# Side-chain requirements of a nanobody against a *Desulfotalea psychrophila* phage-related protein

An isoleucine projecting from a helix marked the centre of the modelled binding site on the target, a phage-related protein from *Desulfotalea psychrophila*. It belonged to a hydrophobic patch of leucine, alanine and phenylalanine side chains, bordered by acidic residues and a β-strand. A nanobody (VHH) directed at this surface was varied in successive rounds, with a script making each set of substitutions on the best design so far, termed the parent. Nothing was measured in the laboratory: both the structures and the effect of each substitution were computed predictions.

Target sequence: MMGMKWKISFYSEKVEKRTLAFSAGILANFIHIVDMMEDLGPSLGEPYTKAFGNGLFEIRARGKEGIGRSFFGTLKGREIIILHSFVKKSQKTPQKEIKVATKRLKKVK

Starting nanobody sequence: QVQLQESGGGLVQAGGSLRLSCAASGTDFSKDFMGWYRQAPGKQREWVAGILPDGRQLYADFVKGRFTISRDNAKNTVFLQMNSLKPEDTAVYYCNRILLFDLSSRGPWGKGTQVTVSS

Backbone model:
Amino acid sequence: MMGMKWKISFYSEKVEKRTLAFSAGILANFIHIVDMMEDLGPSLGEPYTKAFGNGLFEIRARGKEGIGRSFFGTLKGREIIILHSFVKKSQKTPQKEIKVATKRLKKVK
Amino acid sequence: QVQLQESGGGLVQAGGSLRLSCAASGTDFSKDFMGWYRQAPGKQREWVAGILPDGRQLYADFVKGRFTISRDNAKNTVFLQMNSLKPEDTAVYYCNRILLFDLSSRGPWGKGTQVTVSS
Repeated sequence: MMGMKWKISFYSEKVEKRTLAFSAGILANFIHIVDMMEDLGPSLGEPYTKAFGNGLFEIRARGKEGIGRSFFGTLKGREIIILHSFVKKSQKTPQKEIKVATKRLKKVK
Repeated sequence: QVQLQESGGGLVQAGGSLRLSCAASGTDFSKDFMGWYRQAPGKQREWVAGILPDGRQLYADFVKGRFTISRDNAKNTVFLQMNSLKPEDTAVYYCNRILLFDLSSRGPWGKGTQVTVSS
């Protein structure tokens, strides 16, 4: 079963729209990272992804306009699900964003 | 059934230009985020460019202003204008939907169109 690809999906249409609203530079980097994840899986590591524990991960999409963040988890059968997208205003990820992603992860598992 | 047909490839000298086309049938892709990918022998397929339904254009860093993506929704067609071609651009070029996020799989890839850039 060589070369099987990971499937990438959004939690909801609202999450998709929020992700596509990233500025052009951030969105281009997000697409690059997701393209790599499709082939290589969710555990790319820094600078592209970061693990938060308990099955929660973050894509770090960097552009000249700033840094976009997309929390994701994995599902059985090689599926990556994008749970929440936002633009990071500071180095510290707000706890509210983590709570949203964690709640959604519990609902899809 | 959705089918994607790429065309416009060929052999060109370095510095040359080609215009690729991607015609879709079996669906109206005017509301889809569409893109171009490429694959050289022995390498992984990589994203090149994308165009959103609203016309926003996105490019991979290696493009560096040399390529322009466009679409003609009336003809259900996506284009890639490639200028200042380099030998490193030699690959089979494919189009497809980008970010298919409704848990449906993408349709099958087309056969692609070969671009060969000689030095």

Residues were numbered sequentially along each chain, without an antibody numbering scheme. In the starting model, the central isoleucine, target Ile31, was met by binder Phe33 from CDR1, Trp47 from the framework and Ile98 from CDR3. CDR2 lay against target Leu20, Ala24 and Leu27, while framework Tyr37 and Trp47 engaged target Asp35. CDR3 also reached target Phe30, Glu38 and the strand around Ser9.

## The CDR2 and CDR3 flanks

In round 1, L52V+R56A was predicted to bind far more weakly than the starting design. Binder Arg56 had donated a hydrogen bond to the backbone of target Leu20, a residue that binder Leu52 only grazed. The variant could not be placed on the target with confidence. Alanine cannot replace the arginine's hydrogen bond, which offered a plausible cause, although the shortening at position 52 may also have contributed.

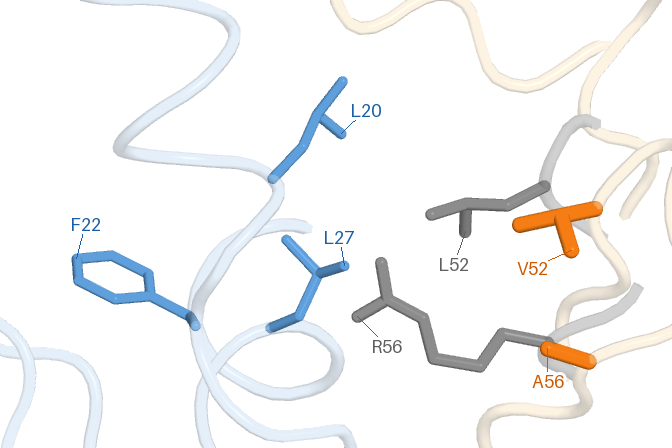
L52V+R56A is shown beside target Leu20, Phe22 and Leu27, with old side chains in gray, new ones in orange and target residues in blue. The close-ups each come from a single predicted structure, whose polar contacts are dashed; the description keeps to bonds found in a majority of the models.

Round 2 introduced S104G, which left predicted binding essentially unchanged. Binder Ser104 had brushed target Lys7, and the glycine made similarly faint contact with Lys7 and Ile8. The serine hydroxyl apparently contributed little, and the starting design remained the parent.

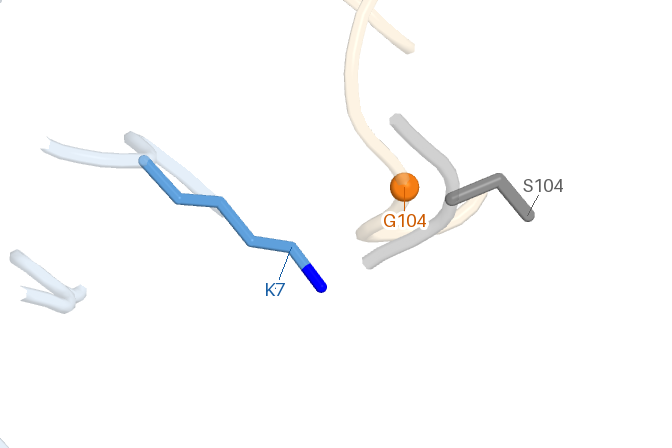
S104G is shown next to target Lys7.

## CDR3 across the helix and strand

The I98V variant of round 3 was predicted to bind more tightly and became the new parent. Binder residue 98 rested against target Ile31 both before and after the substitution, so the contacts alone did not explain the gain. Valine retains the β-branched, hydrophobic character of isoleucine with one carbon fewer, and it may have fitted more easily against the projecting target side chain.

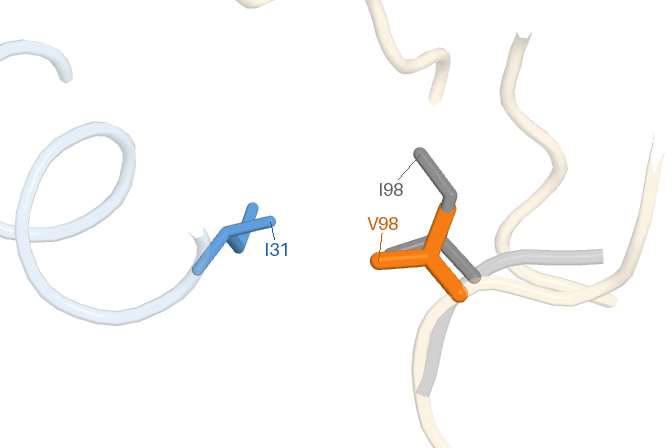
I98V is shown with target Ile31.

D102E, in round 4, made no appreciable difference to predicted binding and was not kept. Binder Asp102 had lain at the limit of contact with target Ile8, while the longer glutamate skimmed target Ser9 and Phe10. The charge was conserved and neither carboxylate had a firm partner on the target, consistent with a peripheral position.

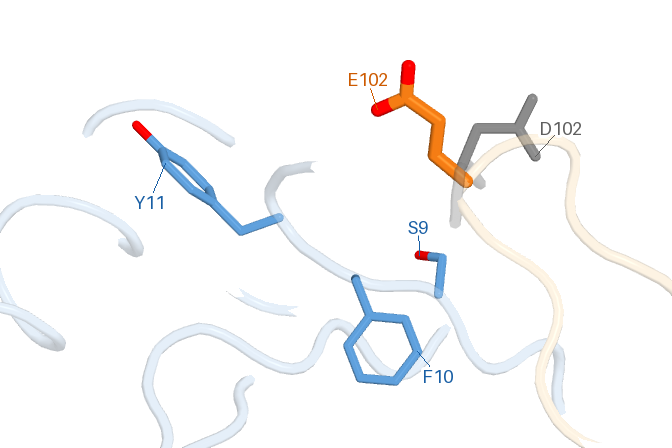
D102E is shown alongside target Ser9, Phe10 and Tyr11.

With S105W+R106Y in round 5, the nanobody was predicted to bind much more weakly. In the parent, binder Ser105 lay against target Lys7, and binder Arg106 formed a salt bridge with target Glu38. No reliable complex emerged for the variant. Tyrosine lacks the charge needed for that bridge, and tryptophan demands far more room than serine, so either substitution could have been responsible.

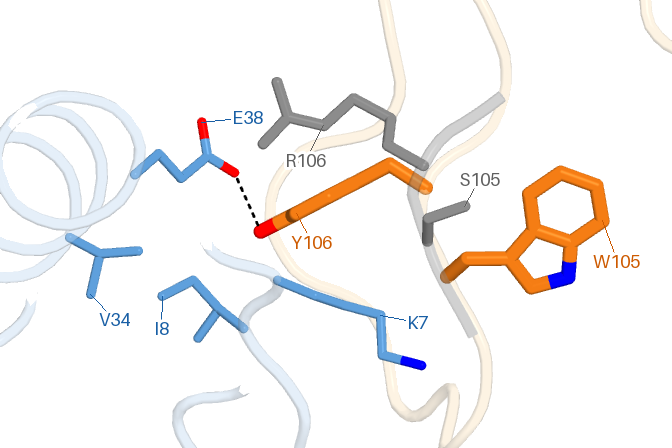
S105W+R106Y is shown among target Lys7, Ile8, Val34 and Glu38.

## The phenylalanine patch and its acidic border

Round 6 combined L58V+L99F, and the resulting design was predicted to bind more tightly. Binder Val58 preserved the leucine's contacts with target Ala24 and Leu27. Binder Leu99 had packed against target Phe10 and Phe30, whereas Phe99 kept those partners and extended to Leu20 and Ile31. Nearby, binder Phe101 acquired a backbone hydrogen bond to target Glu16. An aromatic ring covering more of the hydrophobic patch was the likeliest explanation, but the two substitutions were not tested separately. Both were carried forward with I98V.

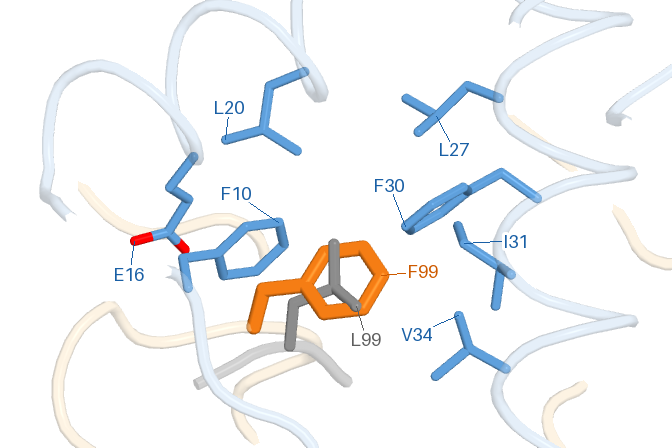
L99F is shown with target Phe10, Leu20, Phe30, Ile31 and their neighbours.

In round 7, F101S was predicted to bind about as tightly as the parent. Binder Phe101 had leaned on target Ser12 and Glu13 and made the backbone hydrogen bond to Glu16, while the serine had only a glancing contact with target Ile8. That these interactions could disappear without evident cost suggested that this polar margin added little to the interface. The parent kept its phenylalanine.

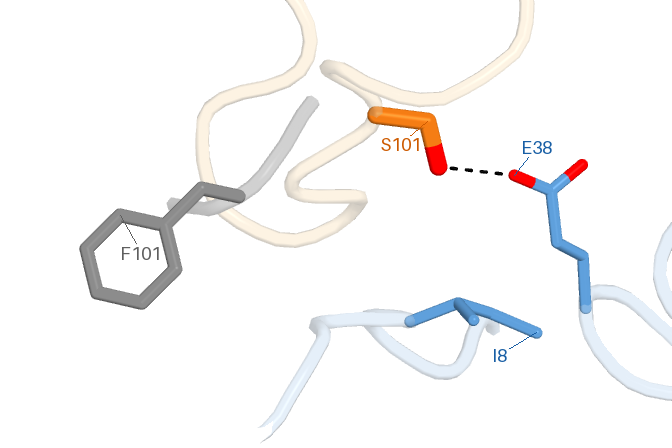
F101S is shown with target Ile8 and Glu38, the old binder being superimposed on the new pose.

Round 8 tested F99Y, which was predicted to bind more weakly and was discarded. Binder Phe99 had been nestled among target Phe10, Leu20, Phe30 and Ile31; the tyrosine instead formed a hydrogen bond to target Glu38. The backbone hydrogen bond between binder Trp47 and target Asp35 was also lost. A hydroxyl is costly to bury among nonpolar groups, and its need for a polar partner may have drawn the ring away from the patch. The new bond apparently did not repay what was given up.

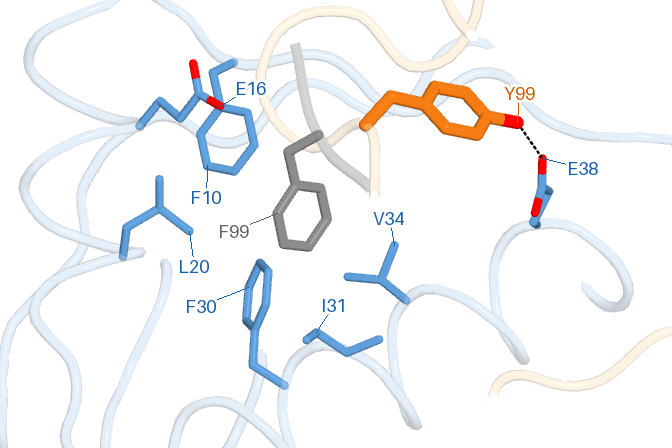
F99Y is shown amid target residues including Phe10, Leu20, Phe30, Ile31 and Glu38.

Far weaker binding was predicted for F99G+R106Y in round 9, and the variant had no dependable binding pose. Glycine removed the entire ring that had covered target Phe10, Leu20, Phe30 and Ile31, and probably made the loop more flexible. Binder Arg106 was only marginally in contact with target Glu38 in this parent, which pointed toward position 99 as the larger loss. However, R106Y had also been present in round 5, and a contribution from it could not be excluded.

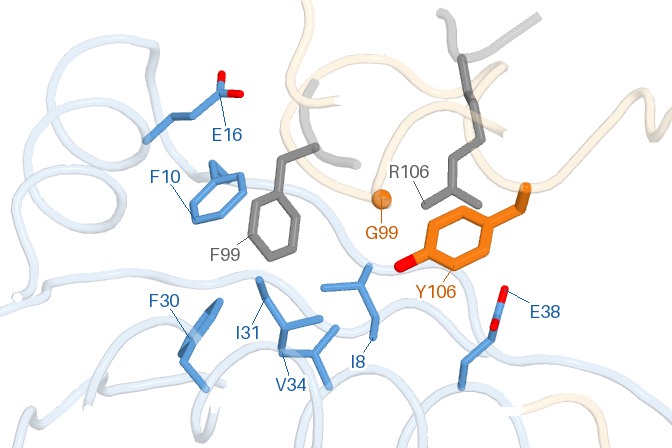
F99G+R106Y is shown with target Phe10, Phe30, Ile31, Glu38 and adjacent residues.

## The CDR loops around target Leu20 and Leu27

The round 10 variant, L52Y+V58T, was predicted to bind far more weakly than the parent. Binder Leu52 had lightly touched target Leu20 and Leu27, and binder Val58 had sat against target Ala24 and Leu27. After substitution, the position of the nanobody was too uncertain for contacts to be assigned. Threonine resembles valine in shape but would bring a hydroxyl to a nonpolar surface, while tyrosine adds both bulk and polarity. Either could have disturbed the fit of CDR2.

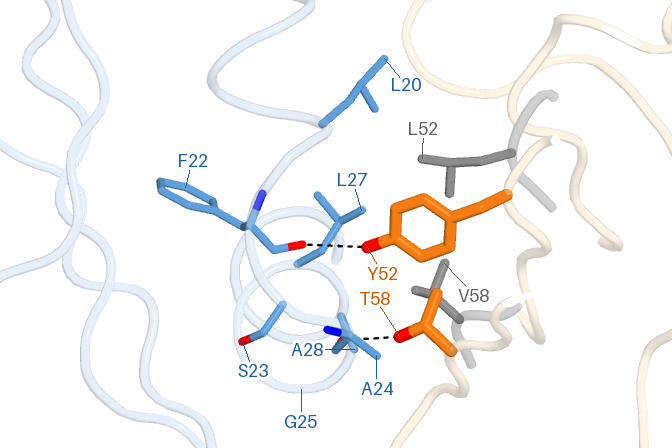
L52Y+V58T is shown against the target segment containing Leu20, Ala24, Leu27 and Ala28.

Round 11 brought L100Y, with no clear shift in predicted binding. Leucine and tyrosine at this binder position both made only slight contact with target Phe10 and Glu16. Unlike its neighbour at position 99, the side chain seemed to lie mostly outside the interface, where a larger, more polar group could be accommodated. The substitution was not adopted.

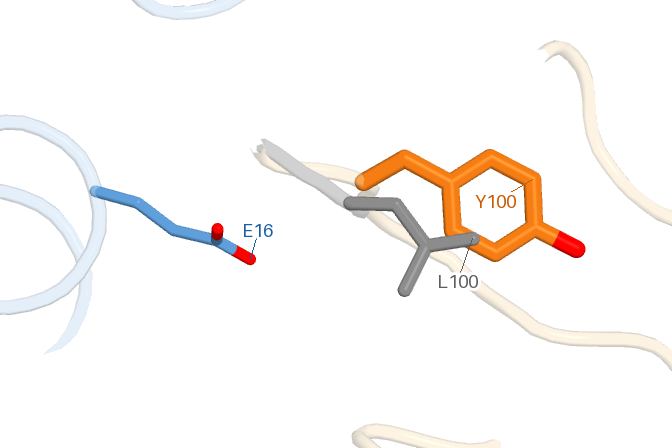
L100Y is shown near target Glu16.

When F33I+L52R was made in round 12, the design was predicted to bind much more weakly. Binder Phe33 had contacted target Leu20 and Ile31, with binder Leu52 just reaching Leu20 and Leu27, and the variant yielded no trustworthy arrangement of the two chains. A long, charged arginine would be poorly suited to the space beside these leucines. Its effect could not, however, be separated from that of replacing the ring at position 33.

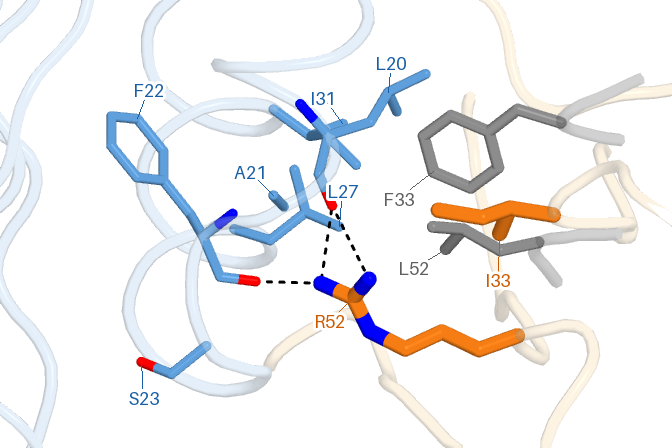
F33I+L52R is shown with target Leu20, Leu27, Ile31 and nearby residues.

In round 13, F33V alone was predicted to bind more tightly, and it joined the substitutions already in the parent. Binder Val33 kept the phenylalanine's contact with target Leu20 but gave up that with Ile31, while binder Val58 gained a contact with target Ala28. Because binder Trp47, Val98 and Phe99 still covered target Ile31, the ring may have been redundant, and its removal may have let the helix settle closer to CDR2. The result also suggested that losing the ring had not in itself caused the decline in round 12.

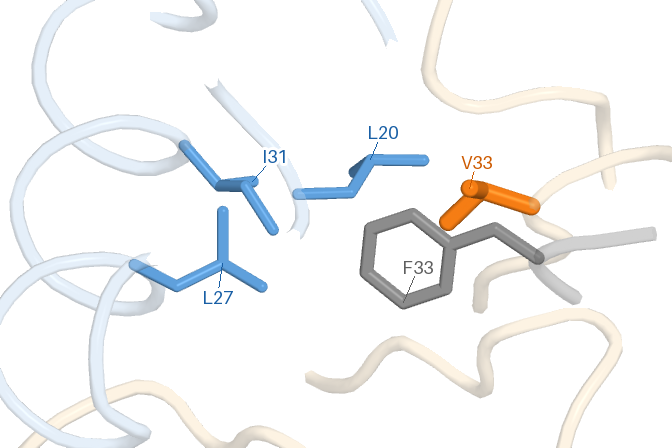
F33V is shown facing target Leu20, Leu27 and Ile31.

Round 14 paired L52F+V98I and gave a design predicted to bind far more weakly. In this parent, binder Leu52 was packed against target Leu20 and Leu27, and binder Val98 against target Ile31; the variant could not be positioned reliably. V98I reversed the favourable substitution of round 3, but the starting design had formed a modelled complex with isoleucine there. Crowding by Phe52 was therefore a reasonable suspect for the size of the loss, though it was not isolated.

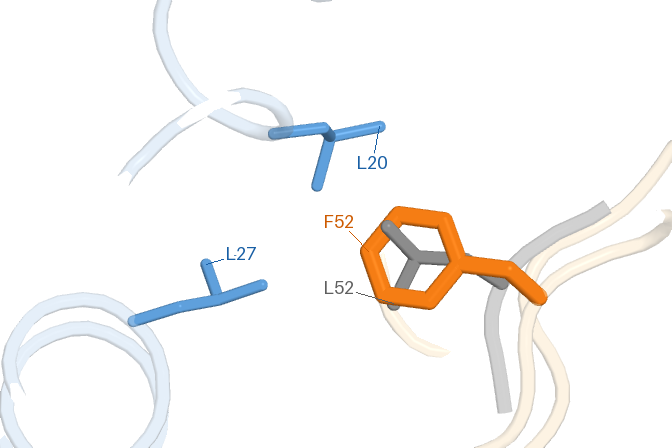
L52F is shown beside target Leu20 and Leu27.

## The strand edge and the helix alanines

Predicted binding held roughly steady with D102N+L103R in round 15. Binder Asp102 had been in faint contact with target Ser9, and the asparagine had no persistent partner. Binder Leu103 had no consistent target contact in this parent, whereas Arg103 made a backbone hydrogen bond to target Lys7, as the leucine had done in the starting model. Neither this bond nor the more positive charge seemed to matter much, and the parent was retained.

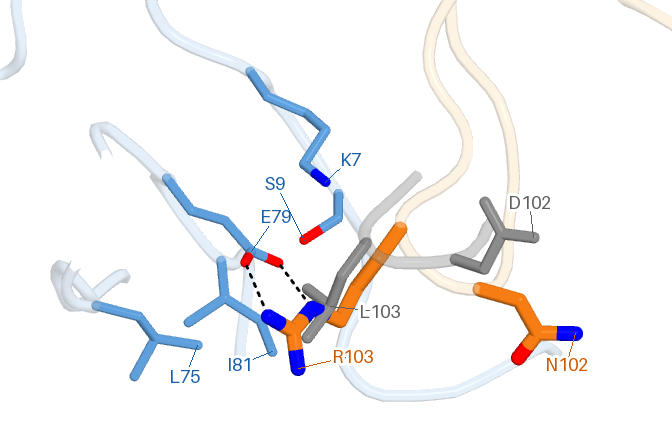
D102N+L103R is shown with target Lys7, Ser9, Leu75, Glu79 and Ile81.

V58W, in round 16, was predicted to bind much more weakly and was rejected. Binder Val58 had fitted against target Ala24, Leu27 and Ala28, but with tryptophan no credible pose was obtained. The small alanine side chains allow a partner to approach the helix closely, and an indole ring was probably too large for a space that had accepted leucine and valine.

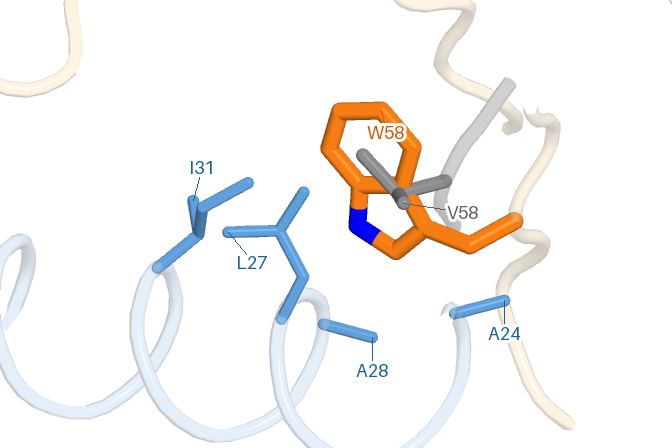
V58W is shown against target Ala24, Leu27, Ala28 and Ile31.

## The interface as a whole

The best design overall was that of round 13, which carried F33V+L58V+I98V+L99F. It was predicted to bind far more tightly than the starting nanobody, although its interface was modelled with only moderate confidence.

Final nanobody sequence: QVQLQESGGGLVQAGGSLRLSCAASGTDFSKDVMGWYRQAPGKQREWVAGILPDGRQVYADFVKGRFTISRDNAKNTVFLQMNSLKPEDTAVYYCNRVFLFDLSSRGPWGKGTQVTVSS

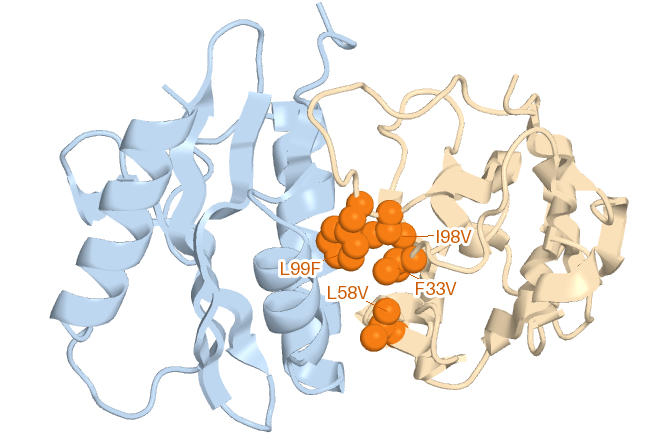
The whole final complex is shown with the target in pale blue, the binder in pale orange and the side chains that differ from the start as orange spheres.

The predictions favoured closely fitted, nonpolar coverage of the target surface around Leu20, Leu27, Phe30 and Ile31. Phenylalanine was preferred at binder position 99, where it spanned target Phe10, Leu20, Phe30 and Ile31. Compact valines were preferred at binder positions 33 and 98, facing target Leu20 and Ile31 respectively, and valine also suited position 58 opposite the helix alanines. Binder Leu52 appeared worth keeping, since every variant that replaced it was predicted to bind far more weakly, although each carried a second substitution.

Around this core, the best model retained the hydrogen bond from binder Arg56 to the backbone of target Leu20 and the salt bridge from binder Arg106 to target Glu38; neither arginine was replaced on its own. The binder framework also took part, with Trp47 along the central helix, Tyr37 against target Asp35 and Gln44 against target Asp39, but these positions were never varied. Binder positions 100 to 104 tolerated the substitutions tried without benefiting from them. The predictions argued most directly against a ring hydroxyl at position 99 and a bulky aromatic at position 58, and more tentatively against glycine at 99, polarity at 58, added bulk or charge at 52, and removal of either arginine.